A tyrosine stood out in this site on a bacterial glyoxalase-like domain protein, as the only site residue belonging to a helix. The rest lay on strands and loops that mixed hydrophobic, polar and charged side chains. The binder was a 63-residue minibinder.

Target sequence: MTDGPTFRSNREVAIHVPDLERAEAFYVGVLACRVVSRSPDQLDLDTGQLRLYVNRDPGAPLGYIPSFDVADYAAARAHLERAGCETVPVEGHPGLVYFRDPYGFVFDIVERK

Starting binder sequence: EEERIFREVEERYGGDFGRYLRSESGRAYARRYAEEREATFVSEEALLDHVERYLSRYHAAAR

Co-folded model of the target and the binder:
Amino acid sequence: MTDGPTFRSNREVAIHVPDLERAEAFYVGVLACRVVSRSPDQLDLDTGQLRLYVNRDPGAPLGYIPSFDVADYAAARAHLERAGCETVPVEGHPGLVYFRDPYGFVFDIVERK
Amino acid sequence: EEERIFREVEERYGGDFGRYLRSESGRAYARRYAEEREATFVSEEALLDHVERYLSRYHAAAR
Repeated sequence: MTDGPTFRSNREVAIHVPDLERAEAFYVGVLACRVVSRSPDQLDLDTGQLRLYVNRDPGAPLGYIPSFDVADYAAARAHLERAGCETVPVEGHPGLVYFRDPYGFVFDIVERK
Repeated sequence: EEERIFREVEERYGGDFGRYLRSESGRAYARRYAEEREATFVSEEALLDHVERYLSRYHAAAR
């Protein structure tokens, strides 16, 4: 009998920046990451081994936000909350939150079937 | 609108958002998604993959 949900790291990382133009100048112009998509609110970049989602957000930076695949979002969220993880709202996705680990580092979970 | 799509994907595509998005109606939805957000994509496949992730996340958040 499984004792709880499984968390498997994936290749998706998010950051939040106040200005996509400056972020593009650095990640595309200096680091030569390839643009997969572009909108007023997000750059989606292929960095080679990682997919980097650059989200426009005037709030305080949250660091590099790694992601873990889970089979069932609600079950995984409940498990993390019981473990004492603090939640951080995800802009534009009502009902989804990021989590803080015991050291305050922010991470995400993504339901993947 | 997404609720209608979720029902169609379940009923006609066995819950597979990727199959739905590669249908005629799914491609039309994806193009509207991009237009409404003023988003450009390197390819149609990149657009469809992006919208698939969007729908999957939205579905997981909806009870």

That tyrosine was the target's Y73, and it met the binder's fourth helix, as did target Y53, L96, D108 and E111. A binder loop, from E38 to V42, ran alongside the target's stretch from V36 to P40. The two chains share many numbers, so keep track of which is which: substitutions always refer to the binder. All structures and outcomes here were computed, with each verdict coming from a prediction of the interface and none from an experiment.

The first step was E38G/V42E, in the binder loop. E38 had rested on target P40, while V42 lay against target V36 and shared a backbone hydrogen bond with it. The pair was predicted to be harmless, and the starting design remained the running best. G38 only grazed target R38, S39 and P40, whereas E42 kept both interactions with V36 and added a salt bridge to target R34. A gain and a loss may have cancelled, or neither may have mattered much.

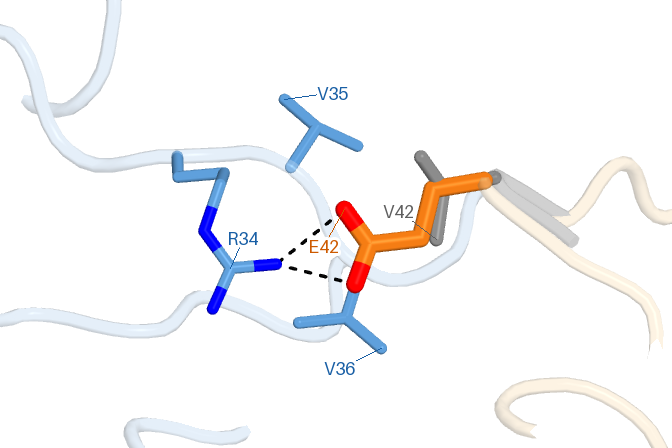
Close-up of V42E with target R34, V35 and V36, showing the old side chain in gray, the new one in orange and target residues in blue. In every panel, a dashed line is a polar contact in that particular model; the text counts only contacts that most of the models share.

Next came A60Y, in the fourth helix, where the alanine had touched target Y73 and E111. Predicted binding was about unchanged, and the substitution was not kept. The tyrosine met the same residues as the alanine, so in this design its larger ring apparently found nothing more to hold.

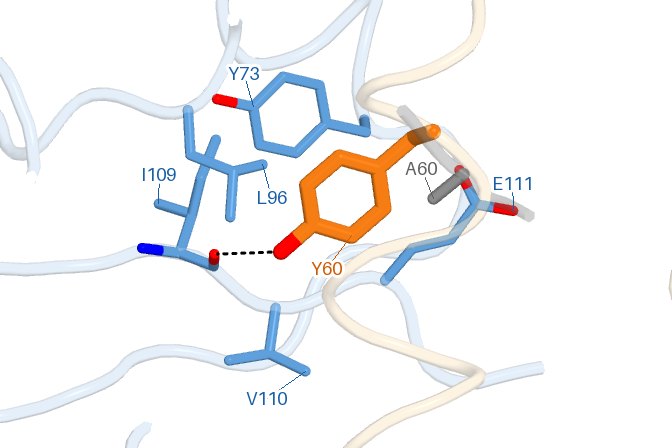
Close-up of A60Y with target Y73, L96, I109, V110 and E111.

R37L changed a residue of the third helix that had only brushed target S39 and P40. It underperformed in silico and was dropped. The binder could no longer be placed reliably on the target. Losing such faint contacts hardly explains this, though a hydrophobic leucine may have been ill suited to a position that probably faced water.

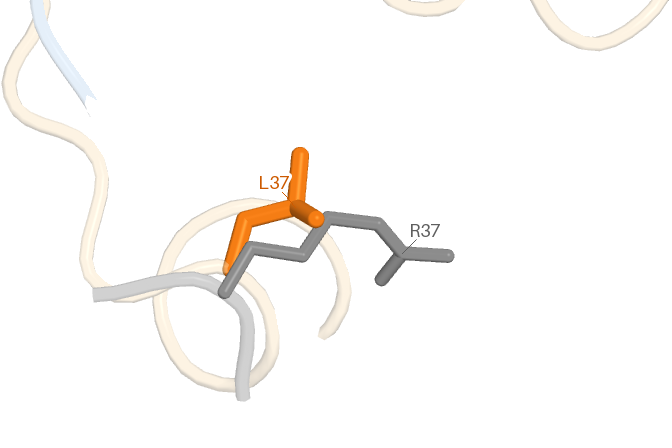
Close-up of R37L, with no target residue near enough to be drawn.

S25Q altered the same helix at a serine with no lasting contact with the target. It made no appreciable difference in silico. The glutamine also stayed clear of the interface, as might be expected when one polar residue replaces another away from the site.

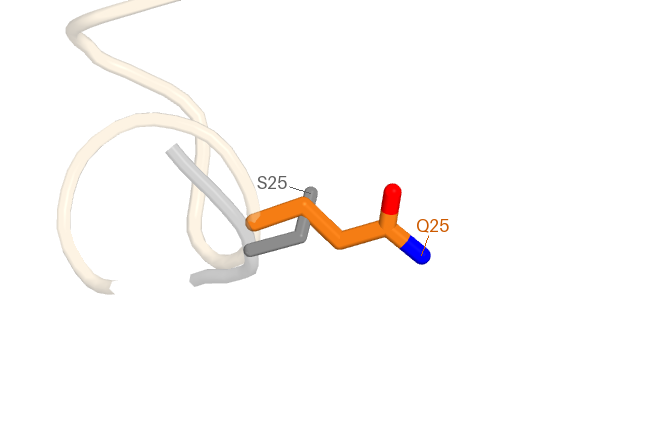
Close-up of S25Q, which had no target residue within drawing range.

R53Y/R57F put aromatic rings in place of two arginines on the fourth helix. Binder R53 had leaned on target Y53, and R57 had formed a salt bridge with target D108. The pair was predicted to impair binding and was discarded. No trustworthy arrangement of the complex emerged. Phenylalanine cannot pair with a carboxylate, so losing the salt bridge was a plausible cause, but neither substitution was tested alone.

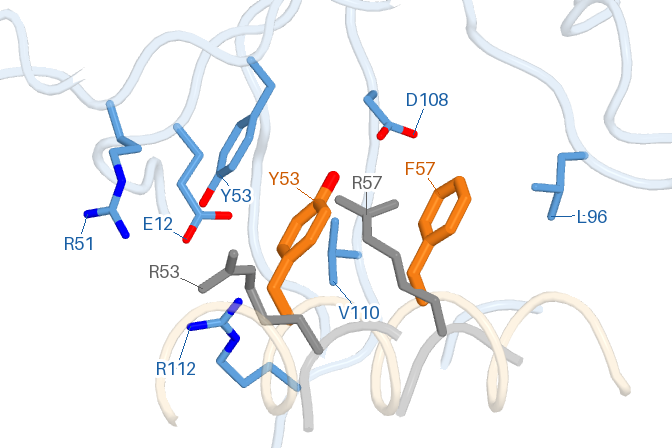
Close-up of R53Y/R57F with target E12, R51, Y53, L96, D108, V110 and R112.

With R37N, a short neutral amide replaced the arginine that skimmed target S39 and P40. The design performed on a par with the running best in silico. N37 kept those faint contacts, while farther away binder A60 lost touch with target E111. The positive charge at position 37 seemed dispensable.

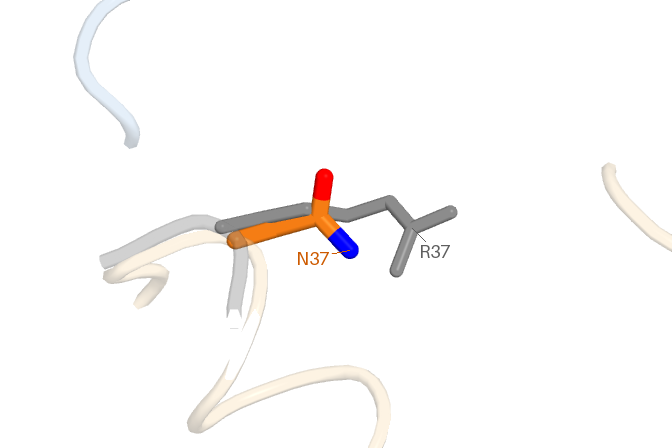
Close-up of R37N, with no target residue close enough to show.

R37Q tried a longer amide in place of the same arginine at the fringe of target S39 and P40. This too was predicted to be harmless, and it was not adopted. Glutamine brushed the same residues, suggesting that the length of a polar side chain mattered little here.

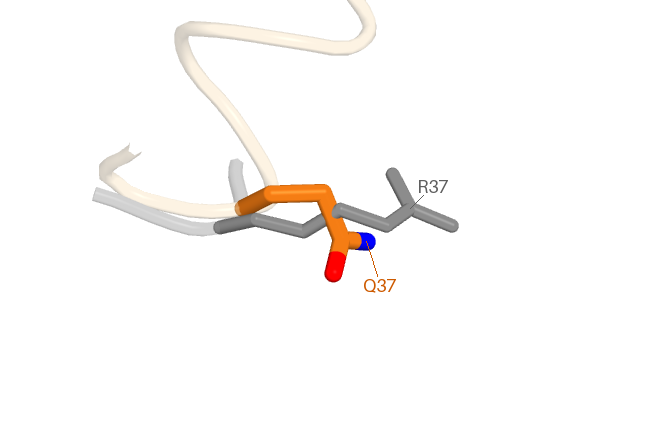
Close-up of R37Q, without any target residue near enough to draw.

The following step, F41M, fell within the binder loop, where the phenylalanine had lain against target S37. It was predicted to be very harmful and was rejected. With methionine, the binder had no dependable position on the target. Both side chains are hydrophobic, so the flat, rigid ring was probably what counted, perhaps by bracing the loop as well as covering S37.

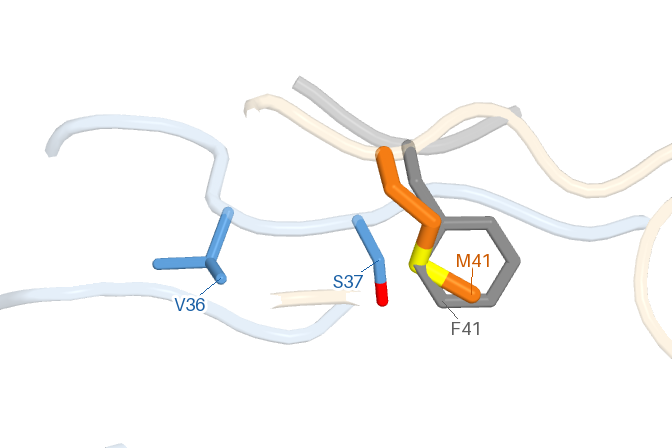
Close-up of F41M with target V36 and S37.

R37E reversed the charge of the arginine lying lightly against target S39 and P40. Predicted binding stayed about level, leaving the starting design as the running best. The glutamate came near target D41, a like charge, at no evident cost. Surrounding water may have screened the repulsion, which would fit the tolerance of the other polar residues here.

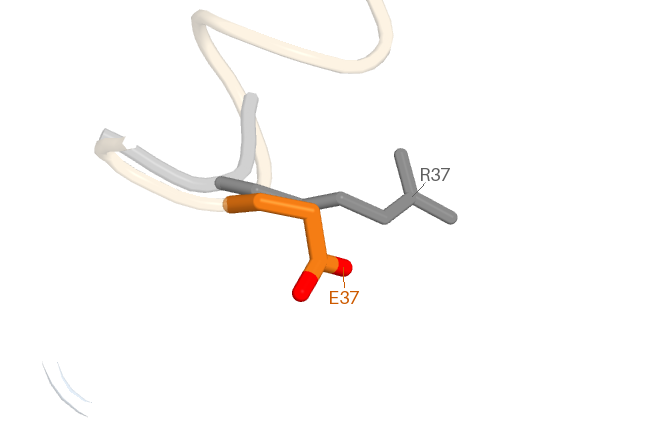
Close-up of R37E, with no target residue in drawing range.

T40W introduced a large aromatic side chain into the loop. The threonine's contribution had been a hydrogen bond between its backbone and that of target R38. The substitution was predicted to improve binding, and this design became the running best. W40 preserved the hydrogen bond and also settled against target V35 and S37. The broad indole ring likely covered strand surface that threonine was too small to reach, including the hydrophobic valine.

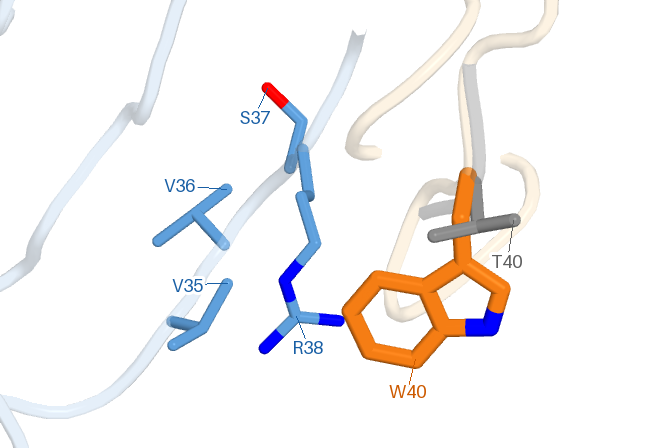
Close-up of T40W with target V35, V36, S37 and R38.

On that background, E38D shortened the acidic side chain resting on target P40. It neither outperformed nor underperformed in silico, and E38 stayed. Aspartate still reached the proline, while elsewhere binder R53 came close to the like charge of target R112. The contact with P40 apparently did not need the longer side chain.

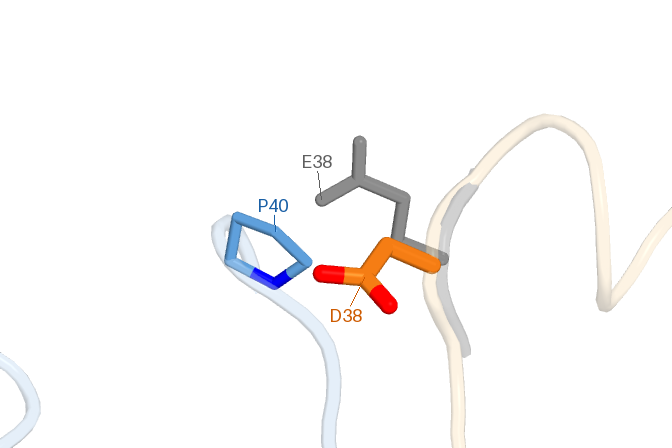
Close-up of E38D with target P40.

A60Y was then tried with W40 in place, again replacing an alanine that touched target Y73 and E111. It outperformed the running best by a wide margin in silico and was carried forward. Y60 now nestled against target Y73, L96, V110 and E111, and hydrogen-bonded to the backbone of E111. Tyrosine suits such a spot, offering a ring for nonpolar neighbours and a hydroxyl for a polar partner.

Only T40W distinguished this design from the earlier one with A60Y. The tryptophan may have seated the binder so that the tyrosine could reach farther. A substitution that looks neutral in one background can therefore be worth testing in another.

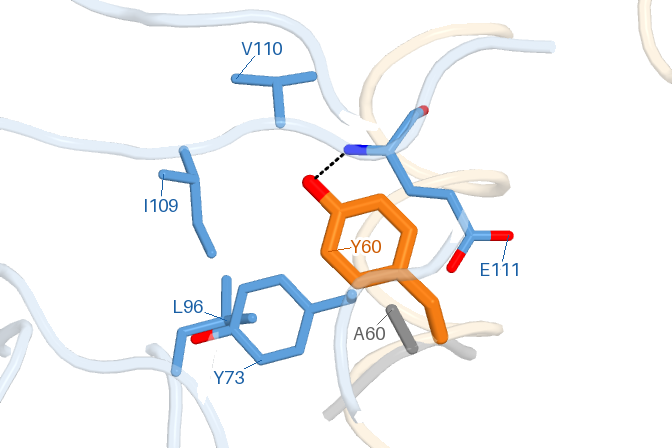
Close-up of A60Y with target Y73, L96, I109, V110 and E111.

A39W/W40D shifted the loop's tryptophan back by one position and left an aspartate in its place. A39 had grazed target R38 and S39, while W40 had covered target V35 and S37 and bonded to the backbone of R38. The design underperformed badly in silico and was set aside. Its placement on the target became uncertain. Aspartate would be a poor cover for valine, and a tryptophan at 39 might have crowded the loop, but the two effects could not be separated.

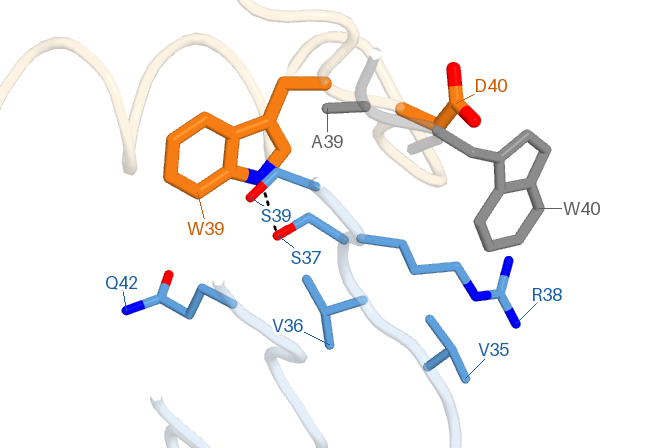
Close-up of A39W/W40D with target V35, V36, S37, R38, S39 and Q42.

F41Y/R63Y changed the ring lying on target S37, together with the binder's C-terminal arginine, which had no steady partner on the target. The pair was predicted to impair binding severely and was not kept. Y41 still touched S37 and Y63 found no partner, so the contacts did not explain the result. Given F41M, position 41 may have been too exacting to accept even an added hydroxyl, though R63Y could also have been responsible.

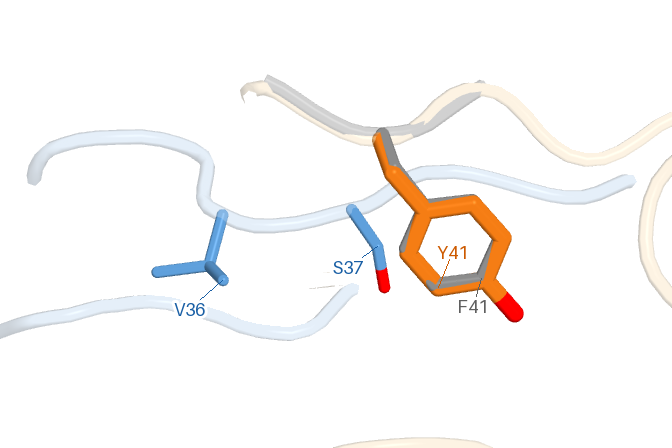
Close-up of F41Y with target V36 and S37.

R37K/Y58A combined a conservative swap at the arginine skimming target S39 and P40 with removal of a fourth-helix ring that had made no regular target contact. Together they were predicted to be helpful, giving a new running best. K37 made the same light contacts and A58 made none, leaving no direct explanation at the interface. Alanine favors helices and might have steadied this one, but neither substitution could be credited alone.

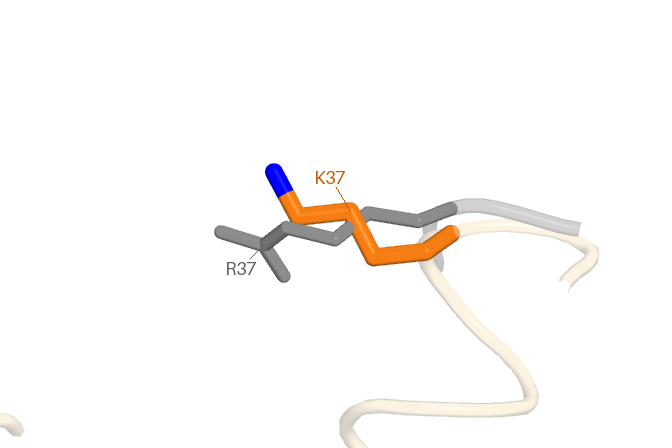
Close-up of R37K, with no target residue near enough to appear.

A46F/Y60A enlarged one residue of the fourth helix and shrank another. A46 had just reached target V36, while Y60 in the running best lay against target Y73, L96 and E111 and bonded to the E111 backbone. The combination was predicted to be very harmful and was rejected. The complex no longer had a well-defined arrangement. Losing Y60 probably contributed, given its earlier gain, although a bulky F46 might also have clashed near V36.

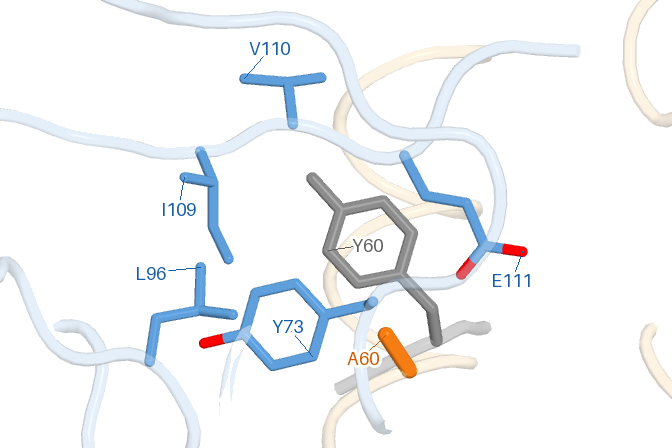
Close-up of Y60A with target Y73, L96, I109, V110 and E111.

The best design overall carried R37K/T40W/Y58A/A60Y. It far outperformed the starting design in silico, and its interface was predicted with confidence.

Final binder sequence: EEERIFREVEERYGGDFGRYLRSESGRAYARRYAEEKEAWFVSEEALLDHVERYLSRAHYAAR

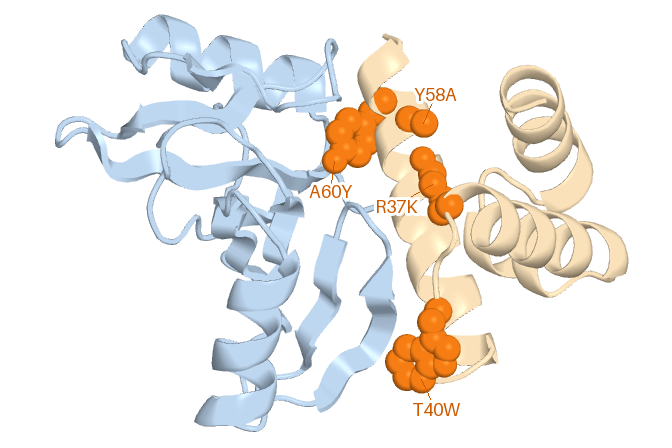
The whole final complex, with the target in pale blue, the binder in pale orange and side chains that differ from the start as orange spheres.

The predictions favored a binder that held this target in two places. Along the target's strand, binder positions 40 and 42 supplied backbone hydrogen bonds to R38 and V36. Tryptophan was preferred at 40, covering target V35, and phenylalanine at 41, against target S37. Position 38, beside target P40, accepted either acidic residue.

On the fourth helix, the predictions favored tyrosine at 60, fitted among target Y73, L96 and E111, with its advantage appearing only once W40 was present. Arginines suited the nearby acidic residues. In the final model, binder R53 formed a salt bridge with target D44 and a hydrogen bond with target Y53, despite lying near the like charge of target R51. Binder R57 paired with target D108 and R63 with target E111, while the small A61 sat against target G95 and L96.

The changes to avoid, on these predictions, were methionine at 41, leucine at the otherwise tolerant, polar position 37, and aromatic rings at 53 and 57 together. Paired substitutions that removed W40, F41 or Y60 were also strongly disfavored, making those aromatic residues the first to preserve.